# Reading a Binder Interface on a DOMON Domain-Containing Protein

## The target and its site

The target is a DOMON domain-containing protein from the bacterium *Portibacter lacus*; the chain shown may be one domain of it. The binder is a 90-residue minibinder. Both chains are numbered sequentially.

Target sequence: MTILNTGVSYNNIISKNGMTVEWIFLDEKNIKFKVTSPEKGWVAIGLNTENELVGSNLIMAAVSDKQNLISDRYIVDFGDHQSVVSLGAESQVELISAVEGKKGTVVEFILKTKTLDEYHFNIARKQKFYLVMAYSREDDFSHHSAMRTSVEIIF

Starting binder sequence: DFDPEALESGGPEGILAALKILGSPNISYLNPPATEEEAKQLQKARLAIKVLRKALKEGLLTPEMKEKVEKELNEFPGEENREAVREALQ

Predicted complex (target, then binder):
Amino acid sequence: MTILNTGVSYNNIISKNGMTVEWIFLDEKNIKFKVTSPEKGWVAIGLNTENELVGSNLIMAAVSDKQNLISDRYIVDFGDHQSVVSLGAESQVELISAVEGKKGTVVEFILKTKTLDEYHFNIARKQKFYLVMAYSREDDFSHHSAMRTSVEIIF
Amino acid sequence: DFDPEALESGGPEGILAALKILGSPNISYLNPPATEEEAKQLQKARLAIKVLRKALKEGLLTPEMKEKVEKELNEFPGEENREAVREALQ
Repeated sequence: MTILNTGVSYNNIISKNGMTVEWIFLDEKNIKFKVTSPEKGWVAIGLNTENELVGSNLIMAAVSDKQNLISDRYIVDFGDHQSVVSLGAESQVELISAVEGKKGTVVEFILKTKTLDEYHFNIARKQKFYLVMAYSREDDFSHHSAMRTSVEIIF
Repeated sequence: DFDPEALESGGPEGILAALKILGSPNISYLNPPATEEEAKQLQKARLAIKVLRKALKEGLLTPEMKEKVEKELNEFPGEENREAVREALQ
């Protein structure tokens, strides 16, 4: 029996350049992420099985005055990422929470681990991935990042 | 400004010129360009990456040239640019 529980304690963490990404498998098909940035702009993570920016699944989120935003995207070339919806697929992310304050931005979301499209990677426990971590000082997803780095992780 | 044909030659000057293009502080490898000038710089960067990848795949970089590439990357103005170029060259 699979139970989605948005209040579960995270059991994986990586921090770099003031940004923190935490995750936990809710079940075989769902990973919950918590992403913490020191700034008020958008936050993003990227996922790829190769250490390449191009071809990564990129999930961006922001808190704005009007509403909280999340976008499931794919990096088609340097300086060019597009929503998976605009590419003809379905978004595989669900925003759970987003909070912004003087201390920065915290976003939680769930990502499906199994898809049939070409823009997402199937994710299994103990699988090696490269995680892009980025944030900005601006909420508009087109604005330049203030920080971007990539780290190797094991799910 | 920068001659695209010299860049594509694959010689030592073309490789160093490619690195200088890739290290420009006005290039965002993740985010789309905001101005026409940034878009032009990004297109030069995409070409520069293709040149360096071709040189690496064809074995055109001597050990000395590889050391020069790493030294130039360490002098890039910002971690984002260095990481993006290293990732692109793998």

The site mixes chemistries. The target's F78 offers an exposed aromatic ring, with D77 beside it. W42, L58 and I75 add greasy surface, K16 and R148 carry positive charge, and the loop F141 to S145 presents polar groups and two histidines.

The starting binder meets this site with a loop (S28 to P32) and two helices. In the loop, L30 packs against L58 and R148, while N31 hydrogen-bonds to the backbone of the F141 to S145 loop. On helix 3, L42, R46 and I49 gather around F78. On helix 5, E79, E80, E83 and E87 face polar and positively charged residues.

Structures and binding effects alike are computed estimates here, and only experiments could confirm them. Each variant below is compared with the best design so far, and its substitutions carry forward only if it takes that place.

## The binder loop and helix 3

The first variant is L30G. In the starting design, L30 sits in the loop and packs against the target's L58 and R148. When introduced into this binder, L30G is predicted to impair binding to the target, so the starting design stays the best so far. The model places G30 without confidence, so its contacts cannot be read. A likely reason is that glycine has no side chain to fill leucine's greasy contact.

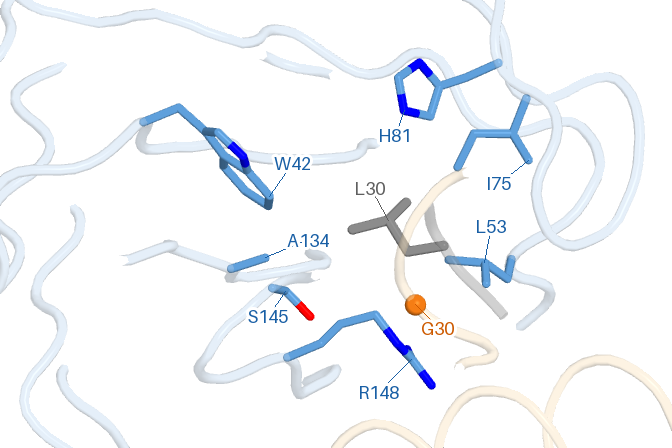
Close-up of L30G, the variant laid onto the earlier design's pose, with the old side chain in gray, the new one in orange and target residues including W42, I75 and R148 in blue. Only one of the repeated predictions is pictured each time, with dashes for its possible hydrogen bonds; only those that persist from model to model count as bonds in the text.

Next comes I49Y, on helix 3, where I49 packs against F78. Predicted affinity for the target after I49Y: improved. The variant becomes the best design so far. Y49 still packs against F78, and R46 now packs there too, while E87 gains contacts with E52 and L53. An aromatic side chain probably suits an aromatic neighbor better than isoleucine does.

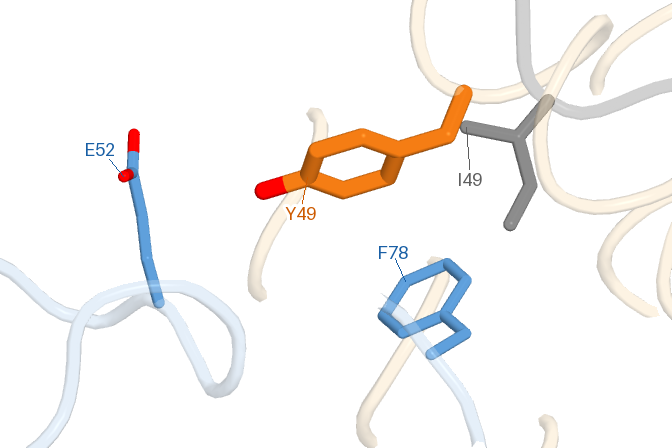
Close-up of I49Y, with target residues E52 and F78.

## The histidine loop, the N51 edge and the charged positions

The next variant joins two distant positions, A34H + E87Q. A34, in the binder's loop, makes only marginal contact with H144. E87, on helix 5, packs against E52 and L53, hydrogen-bonds to the backbone of L53 and forms a salt bridge with R148. The A34H + E87Q double mutation is predicted to boost affinity for the target, and both substitutions carry forward. H34 now hydrogen-bonds to the backbone of S142, and Q87 hydrogen-bonds to N51 and packs against it. Both new side chains are polar and meet polar partners, but the pair was modelled together, so neither can take the credit.

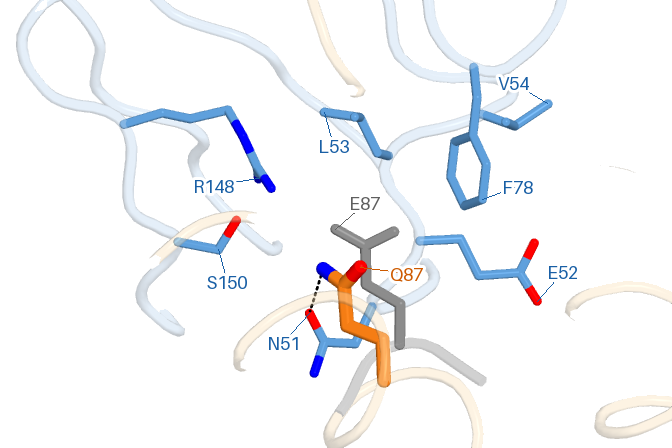
Close-up of E87Q, with target residues including N51, E52, L53 and R148.

R46E reverses a charge on helix 3. R46 forms a salt bridge with D77, packs against D77 and F78, and hydrogen-bonds to the backbone of F78. Annotation for R46E: probably a worse binder. The best design so far keeps R46. E46 still packs against F78, but its negative charge now lies close to that of D77, and the likely repulsion fits the result. The pose also shifts, and the loop loses contacts with F141, H144 and R148.

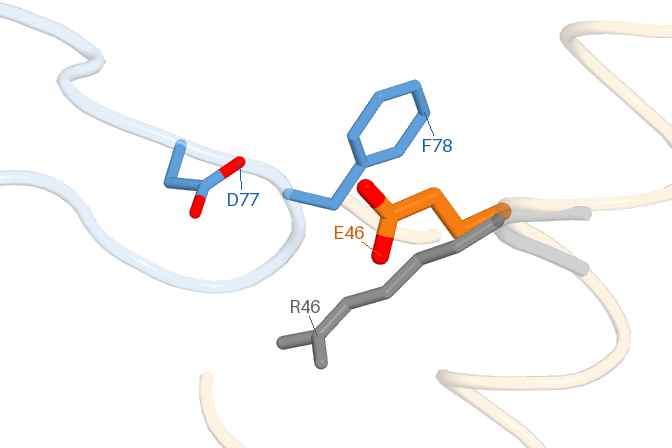
Close-up of R46E, the old binder laid onto the new pose, with target residues D77 and F78.

N31T returns to the loop. N31 hydrogen-bonds to the backbone of F141, H143 and S145 and packs against H143 and H144. When introduced into this binder, N31T is predicted to have no real effect on binding to the target, and the best design so far is unchanged. T31 gives up those hydrogen bonds but packs against W42, S142, H143 and H144. L30 also gains contacts with W42 and I75, while E80 loses its salt bridge with R148. Perhaps the new packing offsets the lost polar contacts.

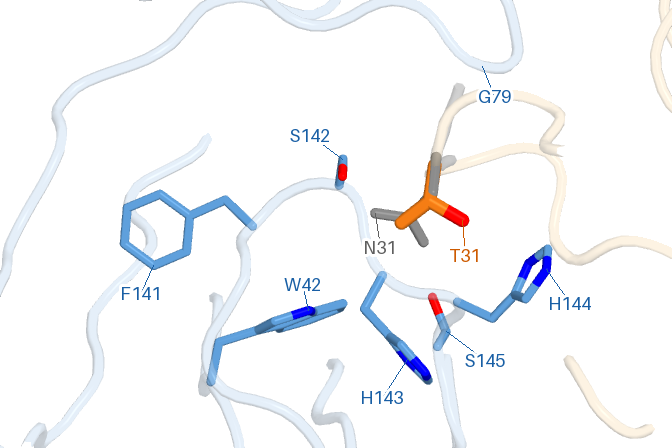
Close-up of N31T, with target residues including W42, F141, H143 and H144.

Y49L revisits helix 3, where Y49 packs against F78. Predicted affinity for the target after Y49L: reduced. The best design so far keeps Y49. L49 packs against F78 as well, so the list of contacts alone does not explain the loss. As with I49Y, the comparison suggests that an aromatic side chain is worth more here than an aliphatic one.

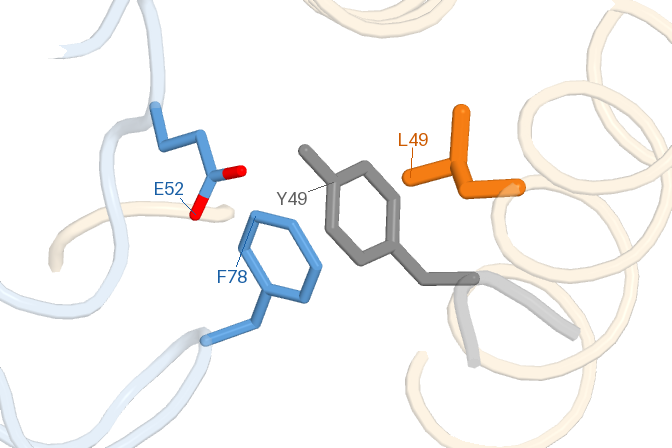
Close-up of Y49L, with target residues E52 and F78.

E80N changes helix 5. E80 hydrogen-bonds to S145, packs against R148 and forms a salt bridge with it. The E80N mutation is predicted to compromise affinity for the target, and E80 stays. N80 has no steady contact with the target. The pose shifts, Q87 loses its contacts with N51, and L30 picks up I75 and H81. Asparagine is shorter than glutamate and carries no charge, so it cannot replace the salt bridge with R148.

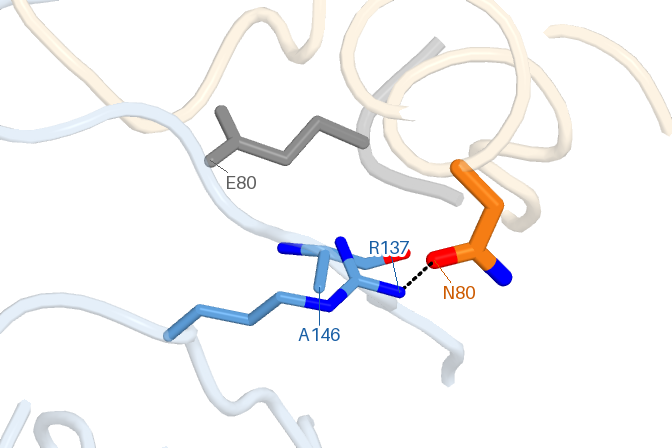
Close-up of E80N, the old binder laid onto the new pose, with target residues R137 and A146.

## The greasy contacts around L58 and F78

Y29K + N31R places two positive charges in the loop. Y29 packs against F78 and shares a backbone-to-backbone hydrogen bond with G79; N31 makes the contacts described earlier. Annotation for Y29K + N31R: probably a much worse binder. Neither substitution carries forward. The model settles on no reliable position for K29 or R31. Lysine is a poor substitute for tyrosine's aromatic contact with F78, but the pair does not show which change does the damage.

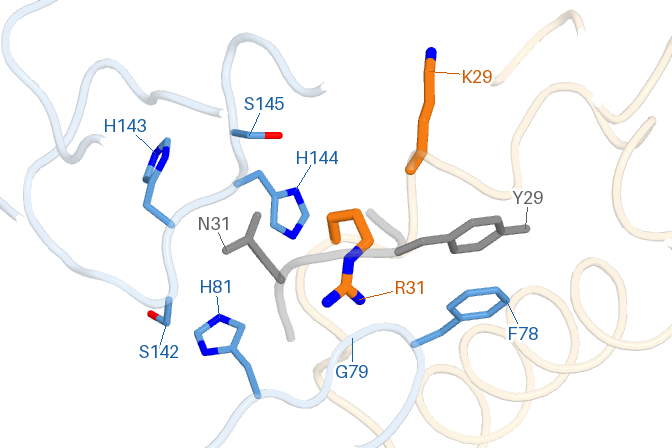
Close-up of Y29K and N31R, the variant laid onto the earlier design's pose, with target residues including F78, G79, H143 and H144.

L42K puts a charge on helix 3 where L42 packs against F78. When introduced into this binder, L42K is predicted to impair binding to the target severely, and L42 is retained. The placement of K42 is too uncertain to interpret. A charged side chain is probably costly where a greasy one meets an aromatic ring.

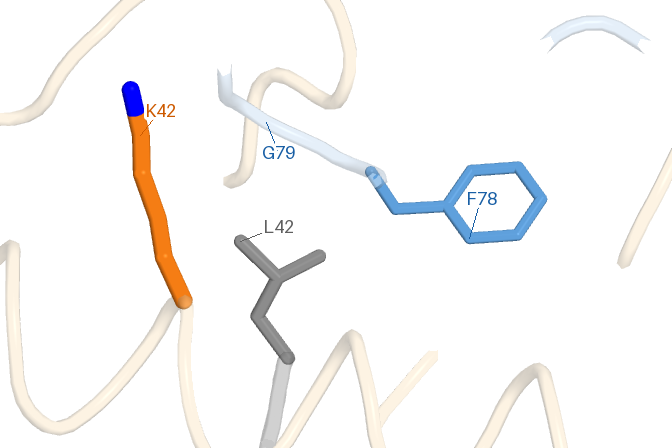
Close-up of L42K, with target residues F78 and G79.

L30N tests the loop leucine again, still packed against L58 and R148. Predicted affinity for the target after L30N: greatly reduced. The best design so far keeps L30. No dependable contacts can be assigned to N30. Asparagine is polar, so it probably makes a poor partner for L58, in keeping with the result for L30G.

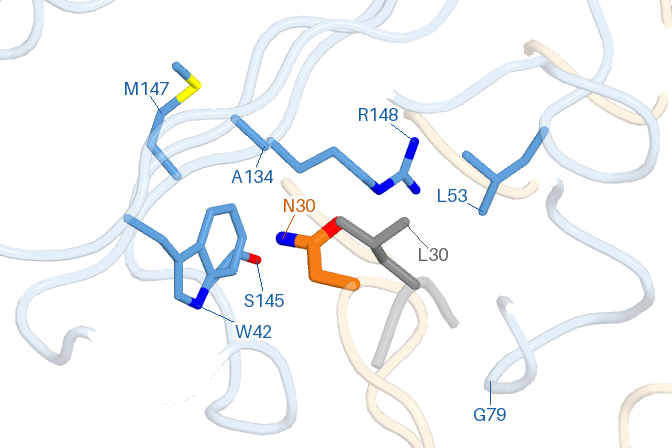
Close-up of L30N, the variant laid onto the earlier design's pose, with target residues including W42, M147 and R148.

P32K lies two residues along the loop, where P32 packs against S142. The P32K mutation is predicted to compromise affinity for the target badly, and P32 stays. The model is unsure where K32 goes. Lysine is longer, more flexible and charged, which may disturb a loop that proline helps to stiffen.

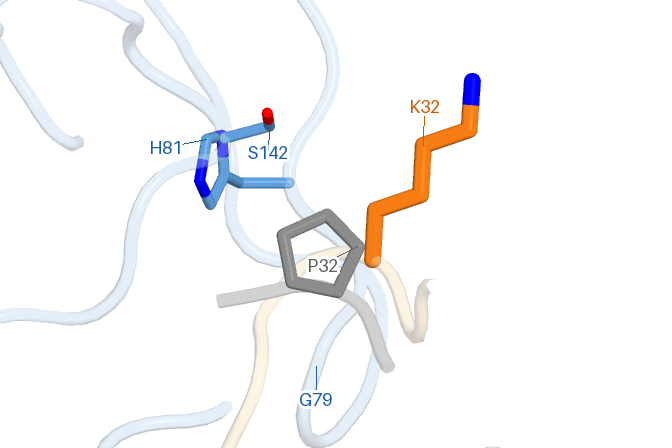
Close-up of P32K, the variant laid onto the earlier design's pose, with target residues G79, H81 and S142.

L42I is a gentler change at the helix 3 position that packs against F78. Annotation for L42I: probably a much worse binder. L42 stays again. I42 has no trustworthy placement, so the contacts cannot explain the size of this effect. Leucine and isoleucine are equally greasy, which leaves side-chain shape as a possible reason.

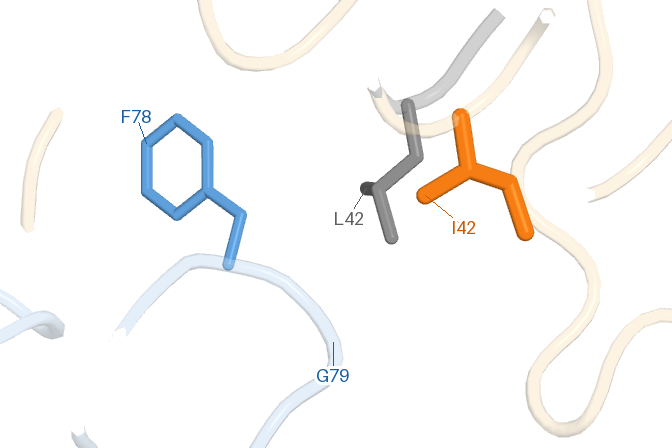
Close-up of L42I, the variant laid onto the earlier design's pose, with target residues F78 and G79.

E38I + L42M changes two helix 3 positions. E38 makes only marginal contact with H144, and L42 packs against F78. When introduced into this binder, E38I + L42M is predicted to impair binding to the target, and neither substitution is kept. I38 has no steady contact, and M42 packs against G79 instead of F78. The pose shifts, and H34 loses its hydrogen bond to the backbone of S142. The lost F78 contact may matter, but the pair leaves the cause open.

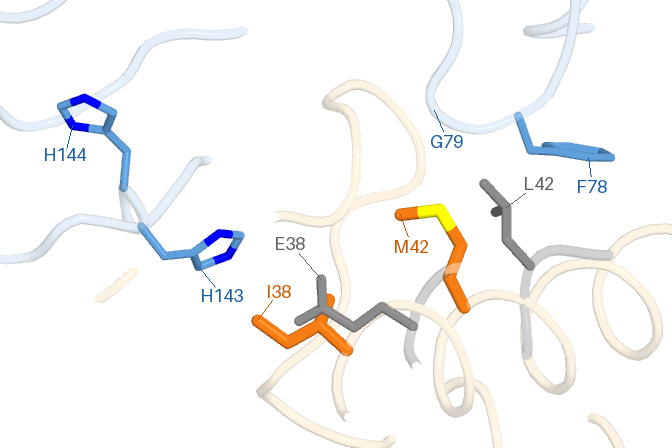
Close-up of E38I and L42M, with target residues F78, G79, H143 and H144.

## The loop leucine and helix 5

L30G + Q87L combines a loop change with one on helix 5. L30 packs against L58 and R148, while Q87 hydrogen-bonds to N51 and packs against it. Predicted affinity for the target after L30G + Q87L: greatly reduced. Both original residues stay. Neither G30 nor L87 is placed with confidence. Losing the leucine side chain probably contributes, as L30G alone was also unfavorable, but the share due to Q87L is unknown.

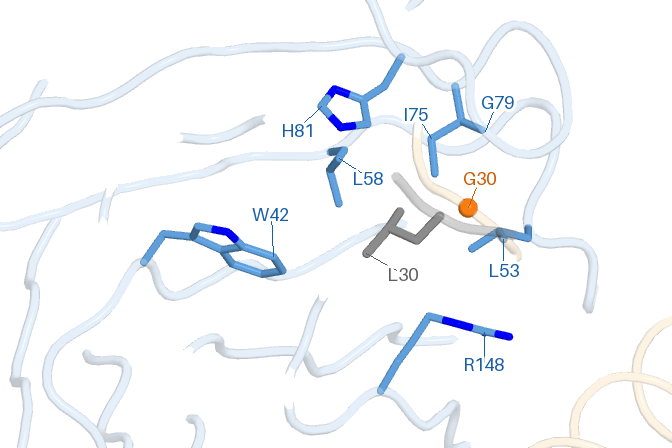
Close-up of L30G, the variant laid onto the earlier design's pose, with target residues including W42, L58, I75 and R148.

E83K reverses a charge on helix 5. In the best design so far, E83 only grazes R148 and S150, although in the starting design it forms a salt bridge with K16. The E83K mutation is predicted to compromise affinity for the target severely, and E83 stays. K83 has no reliable placement. The likely problem is a positive charge added close to R148 and K16.

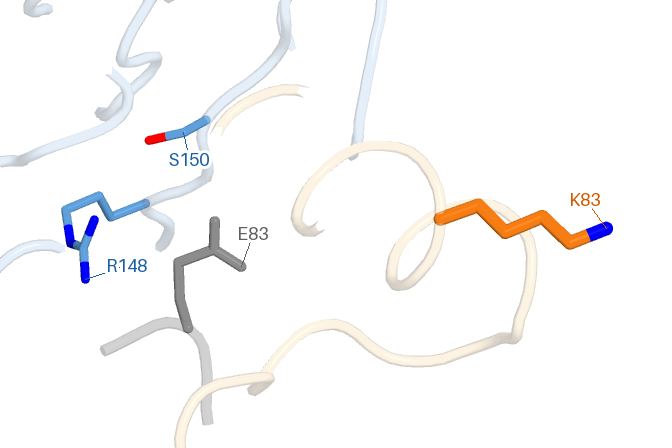
Close-up of E83K, the variant laid onto the earlier design's pose, with target residues R148 and S150.

L30T + P32S makes two loop positions small and polar. L30 packs against L58 and R148, and P32 against S142. Annotation for L30T + P32S: probably a much worse binder. The loop keeps L30 and P32. T30 and S32 both lack a confident placement. Threonine offers less greasy surface than leucine, which fits the other results at position 30, though the effect of P32S is not isolated.

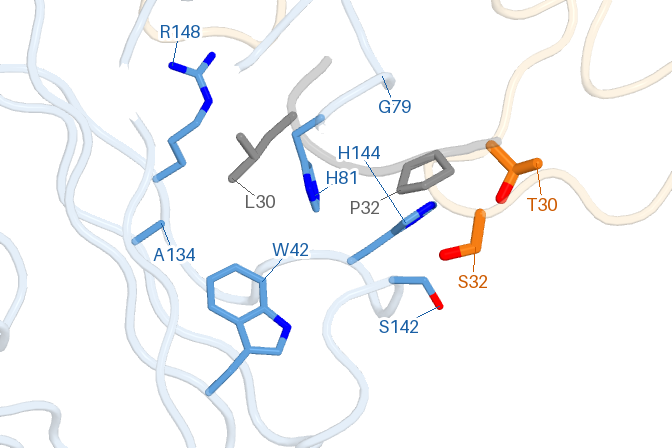
Close-up of L30T and P32S, the variant laid onto the earlier design's pose, with target residues including W42, S142, H144 and R148.

A84I enlarges a small side chain on helix 5, where A84 has no steady contact with the target. When introduced into this binder, A84I is predicted to improve binding to the target by a large margin, and it becomes the new best design. I84 packs against F78 and R148. L30 also gains I75, and N31 gains a hydrogen bond to H81, while E80 exchanges its S145 hydrogen bond and R148 salt bridge for a hydrogen bond to the backbone of R148. The added greasy surface beside F78 is a likely reason.

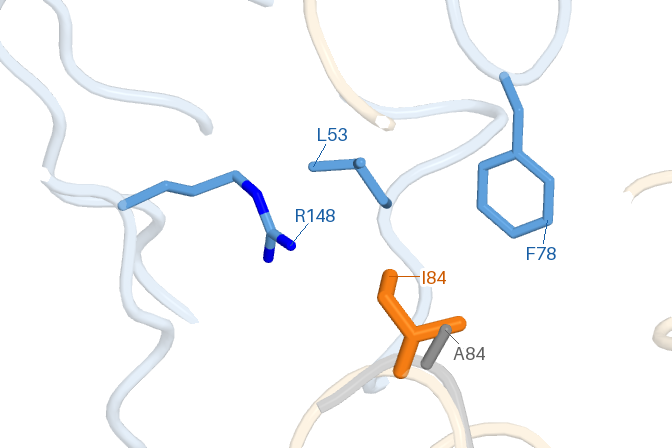
Close-up of A84I, with target residues L53, F78 and R148.

## The finished interface

The overall best design carries A34H, I49Y, A84I and E87Q, and it is predicted to bind far better than the starting design.

Final binder sequence: DFDPEALESGGPEGILAALKILGSPNISYLNPPHTEEEAKQLQKARLAYKVLRKALKEGLLTPEMKEKVEKELNEFPGEENREIVRQALQ

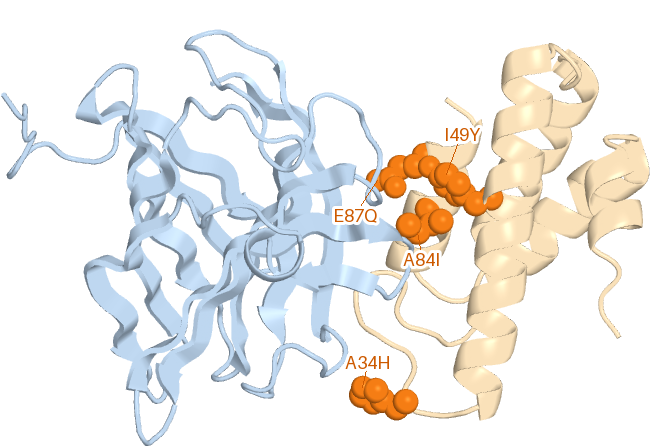
The whole final complex, with the target in pale blue, the binder in pale orange and the side chains that differ from the start as orange spheres.

## What this target wants from a binder

The predictions favor a greasy cluster around the target's F78. Position 42 wants leucine: lysine and isoleucine both fare much worse, and methionine does worse in a pair with E38I. Position 49 prefers tyrosine to isoleucine or leucine. Position 84 rewards isoleucine over alanine, turning an idle position into a contact with F78 and R148.

In the loop, position 30 wants leucine, which reaches W42, L58, I75 and R148 in the final model. Glycine and asparagine are unfavorable there, as is threonine when paired with P32S. Position 32 favors proline over lysine. Position 31 accepts asparagine or threonine; arginine was tried only alongside Y29K, so its own effect is unknown.

Charge should complement the target. The predictions favor arginine at position 46, facing D77, and glutamate at positions 80 and 83, near R148 and K16. Reversing the charge at 46 or 83 is unfavorable, and so is the shorter, neutral asparagine at 80. H34 and Q87 make plausible polar contacts with S142 and N51, but they arrived together, so their separate worth remains open.

The changes to avoid are polar or charged side chains in the greasy contacts at 30 and 42, and like charges facing D77, K16 or R148. Even a conservative swap deserves caution, as L42I shows.